Side-chain changes in a nanobody against a UPF0235 protein

The target is UPF0235 protein COA94_00010 from a Rickettsiales bacterium, possibly one domain of it: MPKIALKVKAGARQNSINGIIEIDNKPYLKLSIKSSPEKGKANKMIIDFLAKEWGMRKSDLTIISGKTSQYKILHIKEP

The starting binder is a nanobody of 123 residues: QVQLQESGGGLVQAGGSLRLSCAASGRTDGLIIMGWFRQAPGKEREFVTAINWLLGTTNYADSVKGRFTISRDNAKNTAYLQMNSLKPEDTAVYYCAGDRGVRSSLSPDAAYWGQGTQVTVSS

Structure prediction before any mutation:
């Protein structure tokens, strides 16, 4: 199942996808998330935001690494 | 609002090579997947290739596997299609396409399309 890397800026004024950057030849999806950096709130908002953005169920998206870090790994269950 | 612009088309002899470019501009931040379709005269538009560089996946139509290579330069928001060992059957208008989301490939209902570039392969 596919996994993607995220680079997350918490405490933003709006949720948005801000593009893709490469770090050591690995692509990261840049996100701005309104929620405070508190782990549970930001991570839930990331899931809610991306599920809506991609037309997927929330249960198809799981943060599997970096739950307390701006650098996270998201597992994606393809429809 | 994403604008896609193809370039690099032209006339080439069979066995030759061309490299197509597709530059994306506008609100490209959510543009994760890019690729090409092609349409020959009197035929339906057909899928050629796509890259989802966030997932690290590439997909190719069977007719082009081993001859065509898709890549993307994220800093330039540009996808490239290297076409080698070209055949007269590759003659078509090549359309760049793009979409948001994490799909592994593109469908004919992709959200964004370029205007097309002609590739003509003579024998």
């Amino acid at each position: 199942m596919p996994k993607i890397a995220l680079k997350v800026k918490a405490g933003a004024r709006q949720n948005s996808i801000n593009g893709i950057i490469e770090i050591d030849n690995k692509p990261y999806l840049k996100l701005s998330i309104k929620s405070s950096p508190e782990k549970g709130k930001a991570n839930k908002m990331i899931i809610d935001f991306l599920a809506k953005e991609w037309g997927m169920r929330k249960s198809d998206l799981t943060i599997i690494s970096g739950k307390t870090s701006q650098y996270k790994i998201l597992h994606i269950k393809e429809p | 609002q994403v604008q896609l612009q193809e370039s690099g088309g032209g006339l080439v002899q069979a066995g030759g090579s061309l490299r197509l470019s597709c530059a994306a501009s506008g609100r490209t931040d959510g543009l994760i997947i890019m690729g090409w379709f092609r349409q020959a005269p009197g035929k339906e538009r057909e899928f050629v290739t796509a890259i989802n560089w966030l997932l690290g996946t590439t997909n190719y139509a069977d007719s082009v596997k081993g001859r065509f290579t898709i890549s993307r330069d994220n800093a330039k928001n540009t996808a490239y299609l290297q076409m080698n060992s070209l055949k007269p059957e590759d003659t078509a208008v090549y359309y760049c396409a793009g979409d948001r989301g994490v799909r592994s490939s593109l469908s004919p209902d992709a959200a964004y399309w370029g205007q097309g570039t002609q590739v003509t392969v003579s024998s």

Numbering runs sequentially along each chain, not by an antibody scheme. The structures and binding effects described here may be plausible, but they are computed, not measured.

The site is largely a nonpolar surface on the target's strands. From the binder's CDR2, Trp53 rests on target Ile20, Glu22 and Pro27, Leu54 on Ile4, Ile20, Pro27 and Leu29, and Leu55 on Pro2 and Ile4. Asp29 of CDR1 lies against target Asn18 and Gly19, sharing a backbone hydrogen bond with the glycine. Framework Asn74 hydrogen-bonds to the backbone of target Ile20, and Val102 of CDR3 meets target Ile76 and the helix residue Trp54. Each step changes the baseline, meaning the best design so far.

Per the model, W53L+L55K probably impairs recognition of the target. In place of the broad tryptophan ring, binder Leu53 only grazes target Ile20 and Pro27, while Lys55 trades Pro2 for Met1 and brings a charge beside Ile4. Either could cost nonpolar packing, despite a new hydrogen bond from binder Asn74 to target Glu22. The baseline stays.

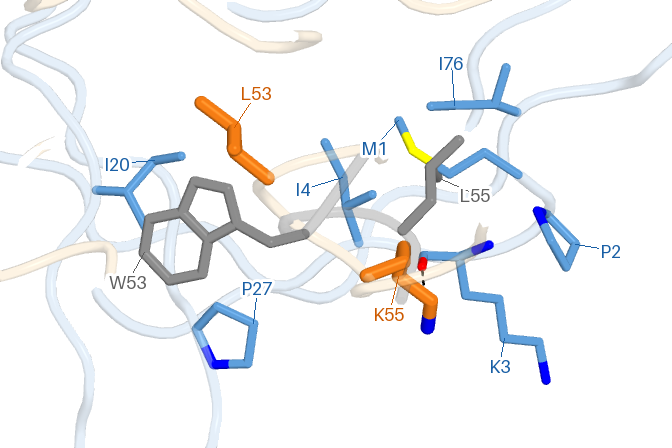
W53L+L55K near target Pro2, Ile4, Ile20 and Pro27, with old side chains gray, new ones orange and target residues blue. Only one of the repeated predictions is pictured each time, with dashes for its possible hydrogen bonds; a bond that most other predictions lack is treated as absent in the text.

After L54F+V102M, the binder is predicted to bind more loosely. Binder Leu54 fitted among several nonpolar target side chains, and Val102 against Trp54 and Ile76. Both replacements are larger and may crowd these places, but the variant has no reliable placement from which to tell. Neither is kept.

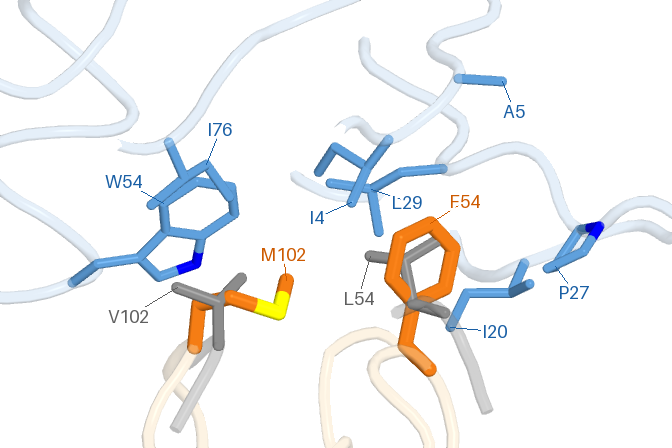
L54F+V102M with target Ile4, Ile20, Leu29, Trp54 and Ile76.

With D29S+L54I, the complex is predicted to form less readily. Serine removes a charge beside target Asn18, and isoleucine moves the branch of binder Leu54 closer to the backbone. Shape may matter there even at equal size, though the docking is too uncertain to assign a cause. The pair is dropped.

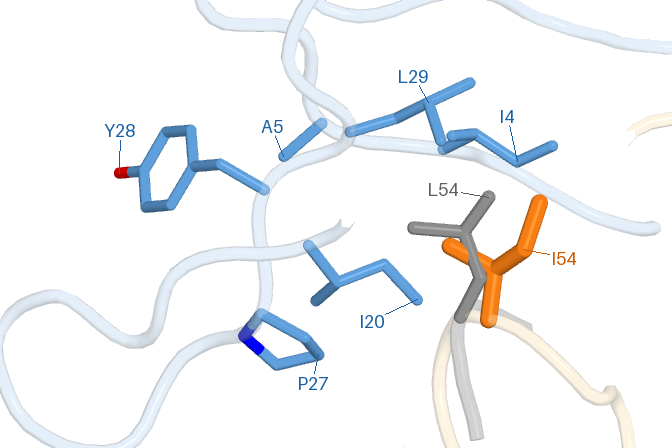
L54I among target Ile4, Ile20, Pro27 and Leu29.

In the D29S+W53L variant, the binder's predicted hold is stronger. Binder Ser29 keeps the backbone bond to target Gly19 and adds a hydrogen bond to the Ile17 backbone, whereas Leu53 again makes only glancing contact. Elsewhere, binder Asn74 bonds to target Glu22, and CDR3 Arg103 gains a salt bridge with Asp60 and a hydrogen bond to the Lys77 backbone. These polar links may outweigh the lost ring. Both changes enter the baseline, although each earlier belonged to a losing pair.

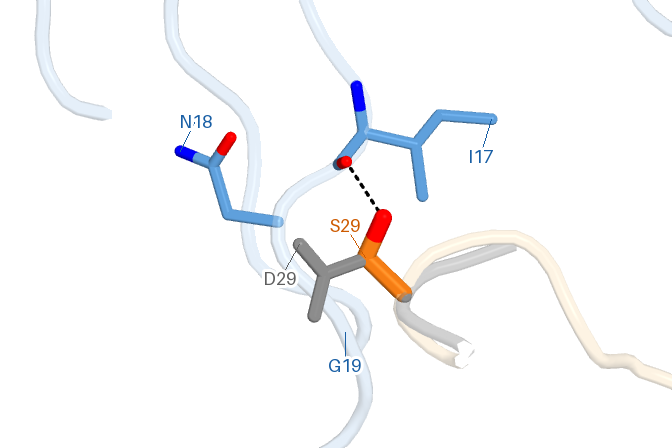
D29S beside target Ile17, Asn18 and Gly19.

The model places R100T+S105T below the baseline. In CDR3, Thr100 gives up the salt bridge Arg100 made with target Glu53, while position 105 has no lasting contact either way. Binder Arg103 also loses target Asp60, Lys77 and Pro79, suggesting that the loop has shifted. The changes are discarded.

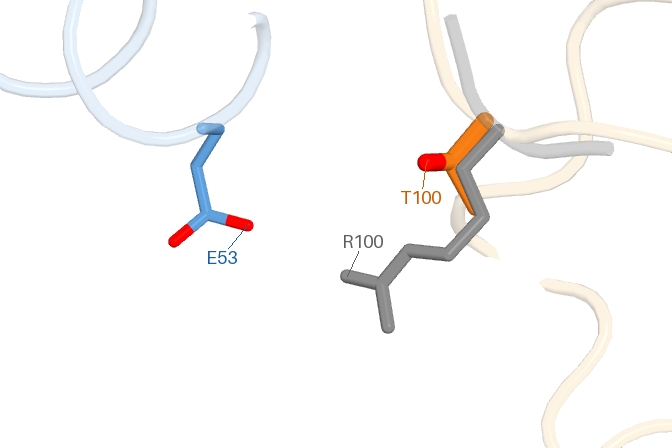
R100T near target Glu53.

When L54F+V102I is introduced, predicted binding is greatly weakened. Binder Leu54 had been sitting against target Ile4, Ile20 and Leu29, and Val102 against Trp54 and Ile76; now no dependable complex emerges. Phe54 has now fared badly alongside two different residues at binder position 102, which casts suspicion on the ring without isolating it. The baseline is unchanged.

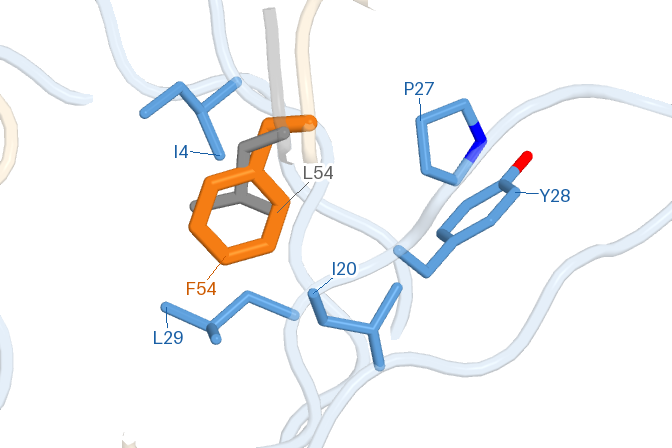
L54F among target Ile4, Ile20, Pro27 and Leu29.

According to the model, L53K+R103K probably harms recognition. Binder Lys53 skims the target as leucine did, but Lys103 holds none of arginine's partners: Met56, Asp60, Lys77 and Pro79. Charge alone seems insufficient, perhaps because arginine's longer, flat end can donate several hydrogen bonds at once. Binder Ser29 also loses its bond to the backbone of target Gly19, though binder Ile32 reaches Trp54. Neither change stays.

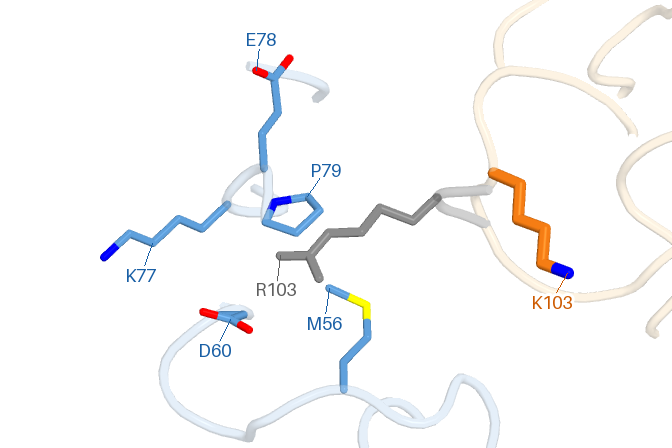
R103K with target Met56, Asp60, Lys77 and Pro79.

After S29M+L55F, binding is expected to be looser. Binder Met29 still lies along target Asn18 and Gly19, but has no hydroxyl to bond to the Ile17 backbone. Phe55 merely covers the same target Pro2 and Ile4 as leucine. The missing hydrogen bond is a plausible cost, and the pair is set aside.

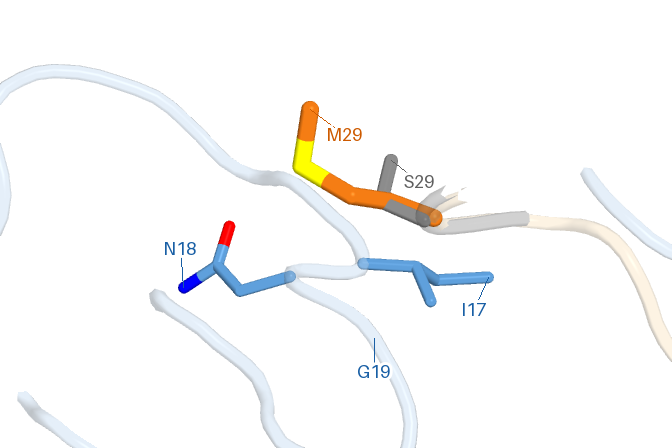
S29M beside target Ile17, Asn18 and Gly19.

Upon L54D+V102L, the modelled complex forms far less readily, with no trustworthy arrangement of the chains. Aspartate at binder position 54 would bury a charge among target Ile4, Ile20 and Leu29, which is usually expensive. Leu102 also alters the shape presented to target Trp54 and Ile76, so the blame cannot be divided. Both are rejected.

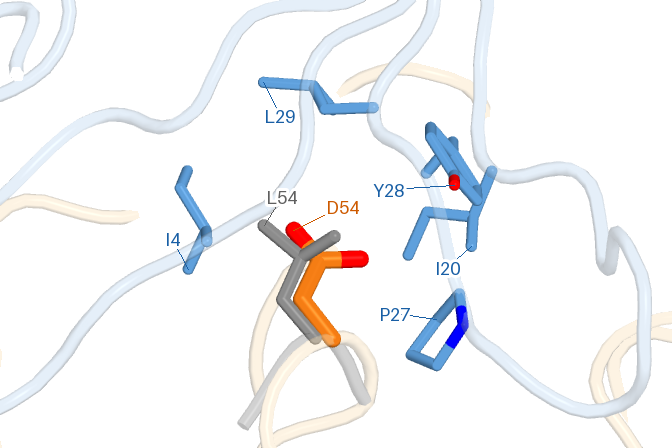
L54D laid onto the earlier design's pose, with target Ile4, Ile20 and Leu29.

In the G56L+R100K+V102I variant, the computed hold on the target is stronger. Binder Leu56 packs against target Pro27, where glycine offered no side chain. Ile102 presents a slightly larger surface to target Trp54 and Ile76, and framework Arg72 gains a salt bridge with Glu22. Lys100 only brushes Trp54, so the bridge to target Glu53 appears dispensable here. Added packing may explain the gain, and all three changes carry forward.

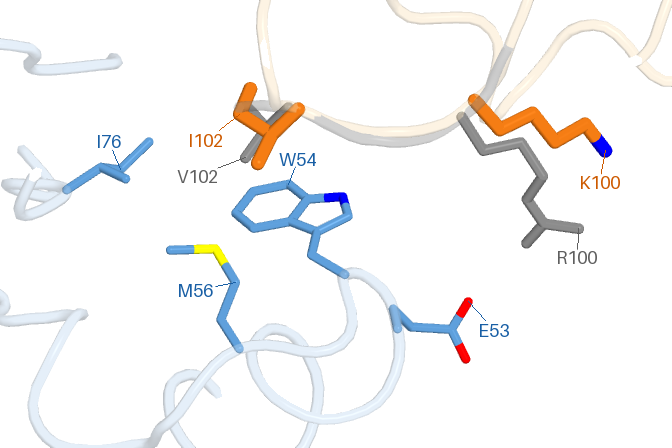
V102I and R100K with target Glu53, Trp54, Met56 and Ile76.

The prediction for K100Q+I102V falls below the baseline. Binder Gln100 loses lysine's charge and its faint touch on target Trp54. Val102 keeps the partners isoleucine had, Trp54 and Ile76, but may fill the space less well with one carbon fewer. Lysine and isoleucine remain.

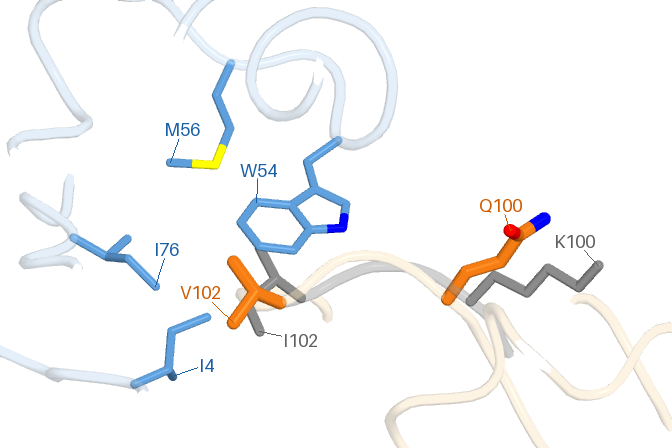
I102V and K100Q with target Ile4, Trp54, Met56 and Ile76.

When S29T+I32P+L55I is introduced, expected binding drops sharply and the binder finds no convincing placement. Thr29 and Ile55 put branches next to the backbone at positions that contacted target Ile17 to Gly19 and Pro2 and Ile4, respectively. Binder Ile32 had no steady contact, but proline could distort CDR1. Any of these might be responsible, and none is retained.

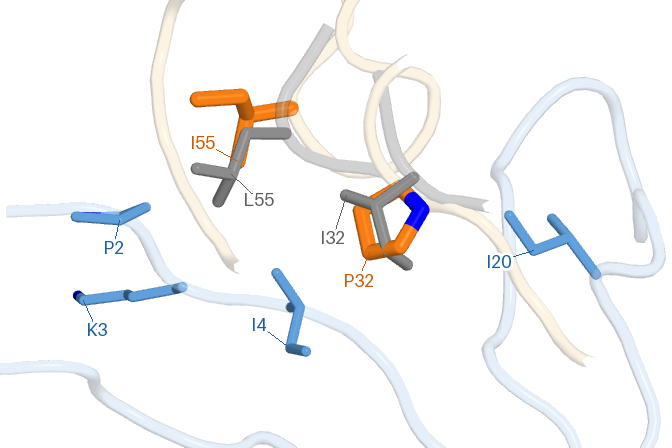
L55I and I32P near target Pro2, Ile4 and Ile20.

Per the model, I32T+S104G probably enhances recognition. Neither position, in CDR1 or CDR3, holds the target steadily before or after, so direct contacts do not explain this. The loops may settle differently: binder Leu53 now packs against target Ile20, Ile102 against Met56 and Arg103 against Ile76, while binder Leu54 leaves Pro27. This becomes the baseline.

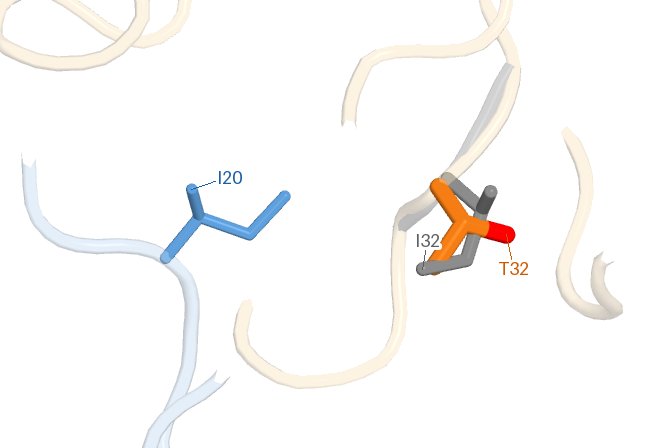
I32T near target Ile20.

After G30L+R103S, the binder is predicted to bind much more loosely. In CDR1, Leu30 makes fuller contact with target Ile17 than glycine did. Ser103, however, is short and uncharged, and gives up the Asp60 salt bridge, the Lys77 backbone bond and the packing on target Met56, Ile76 and Pro79. That loss probably dominates, and the baseline stands.

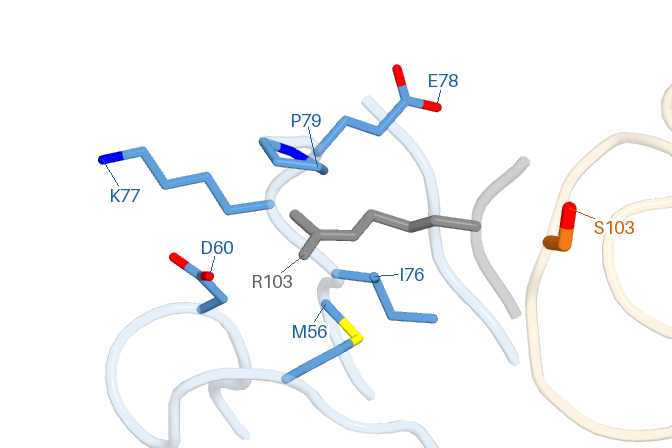
R103S with target Met56, Asp60, Ile76, Lys77 and Pro79.

With S29N+L55F, the complex is expected to form less readily. Binder Asn29, like methionine, lacks serine's bond to the target Ile17 backbone. Phe55 now spreads to target Lys3 and Ile76, but binder Arg103 loses Ile76 and Ile102 loses Met56. The ring may gain its contacts at the expense of CDR3. The pair is not adopted.

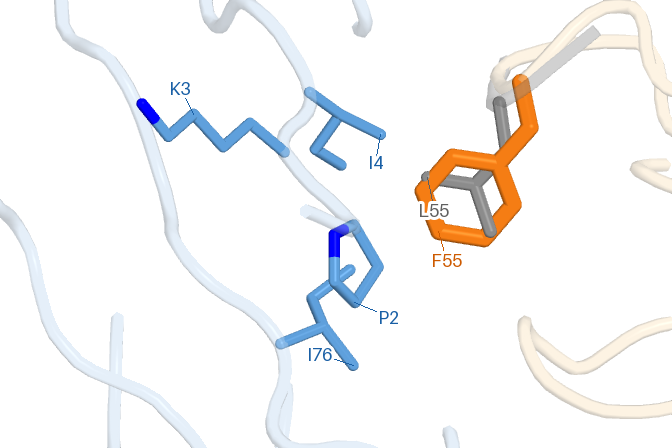
L55F with target Pro2, Lys3, Ile4 and Ile76.

In the G30S+I102L variant, the modelled hold is weaker. Binder Ser30 grazes target Ile17 as glycine did, and Leu102 meets the same Trp54, Met56 and Ile76 as isoleucine. Apart from binder Arg103 slipping off target Ile76, the contacts offer little explanation. Both changes are dropped.

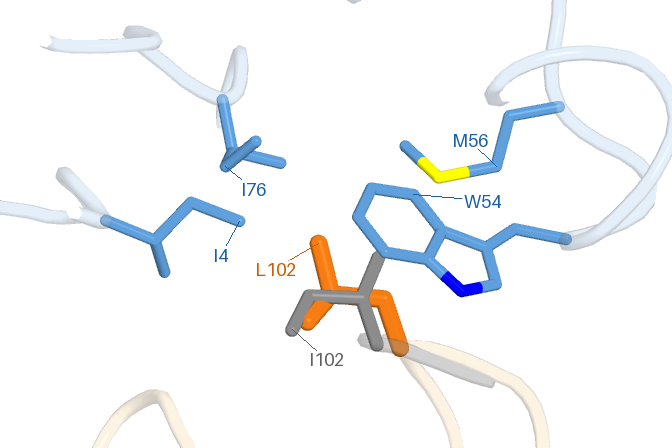
I102L with target Ile4, Trp54, Met56 and Ile76.

The model ranks L55M+G101R above the baseline. Binder Met55 keeps target Pro2 and Ile4 and extends to Ile76, perhaps because a flexible, unbranched chain fits without displacing Arg103. Binder Leu54 regains target Pro27, while Ile102 loses Met56. In CDR3, Gly101 skimmed target Trp54 and Arg101 has no steady partner, so its contribution is unclear. Both join the baseline.

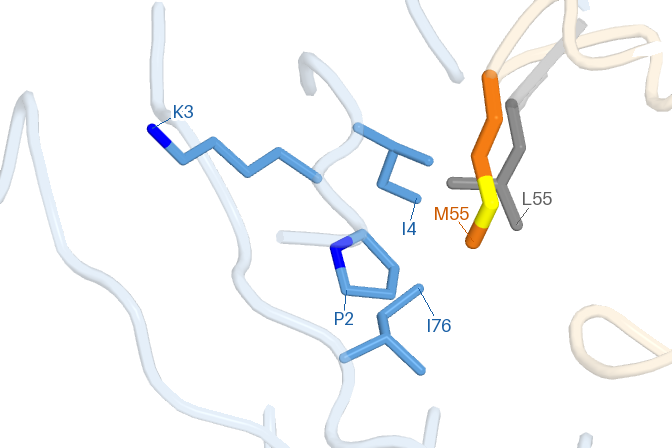
L55M with target Pro2, Lys3, Ile4 and Ile76.

When L56R+R103N is introduced, predicted binding is severely weakened. Binder Arg56 stays against target Pro27 and adds a hydrogen bond to the Asn25 backbone, but Asn103 keeps none of arginine's contacts. The bond from binder Ser29 to target Gly19 and the bridge from binder Arg72 to Glu22 also vanish, suggesting a wider loosening. Neither change is kept.

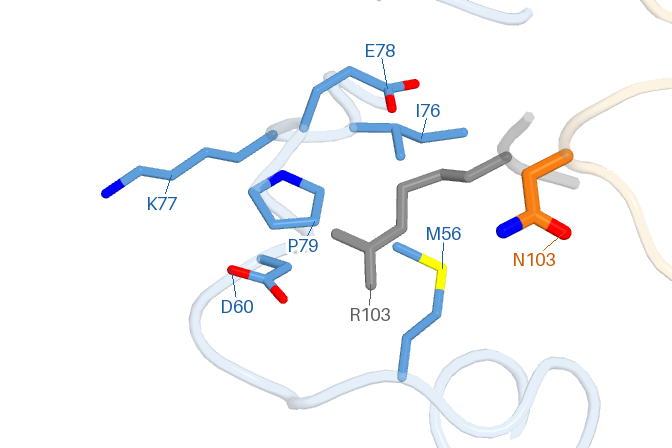
R103N with target Met56, Asp60, Ile76, Lys77 and Pro79.

The best design carries D29S+I32T+W53L+L55M+G56L+R100K+G101R+V102I+S104G. It is predicted to bind far better than the start, with a confidently modelled interface: QVQLQESGGGLVQAGGSLRLSCAASGRTSGLTIMGWFRQAPGKEREFVTAINLLMLTTNYADSVKGRFTISRDNAKNTAYLQMNSLKPEDTAVYYCAGDKRIRGSLSPDAAYWGQGTQVTVSS

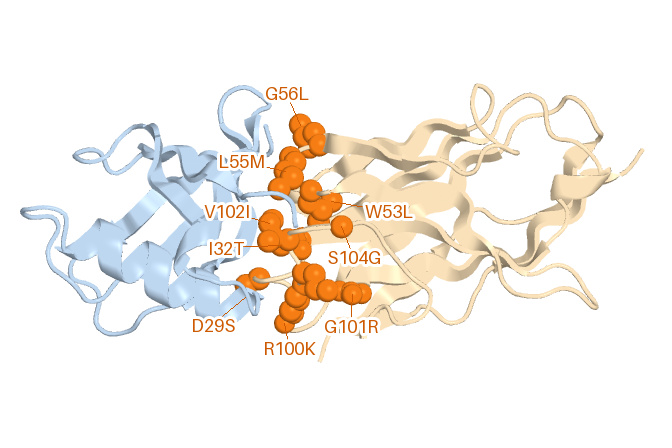
The whole final complex, with the target pale blue, the binder pale orange and side chains that differ from the start as orange spheres.

The predictions favor a nonpolar center with polar anchors around it, though every change was tested in combination. In CDR2, they favor Leu54 against target Ile4, Ile20, Pro27 and Leu29, flanked by Leu53 on Ile20, flexible Met55 reaching from Pro2 to Ile76, and Leu56 on Pro27. In CDR3, they favor Ile102 against target Trp54 and Ile76, and Arg103 linking Asp60 to the Lys77 backbone. Small, hydroxyl-bearing Ser29 suits the target backbone at Ile17 and Gly19, while framework Arg72 and Asn74 supply partners for Glu22.

The same predictions argue against replacing binder Leu54 with a ring, a charge or even isoleucine, and against exchanging Arg103 for lysine, serine or asparagine. Variants with larger side chains at binder position 29, or with lysine, phenylalanine or isoleucine at 55, also fare worse. In these models, a new contact at the edge does not make up for losing an anchor.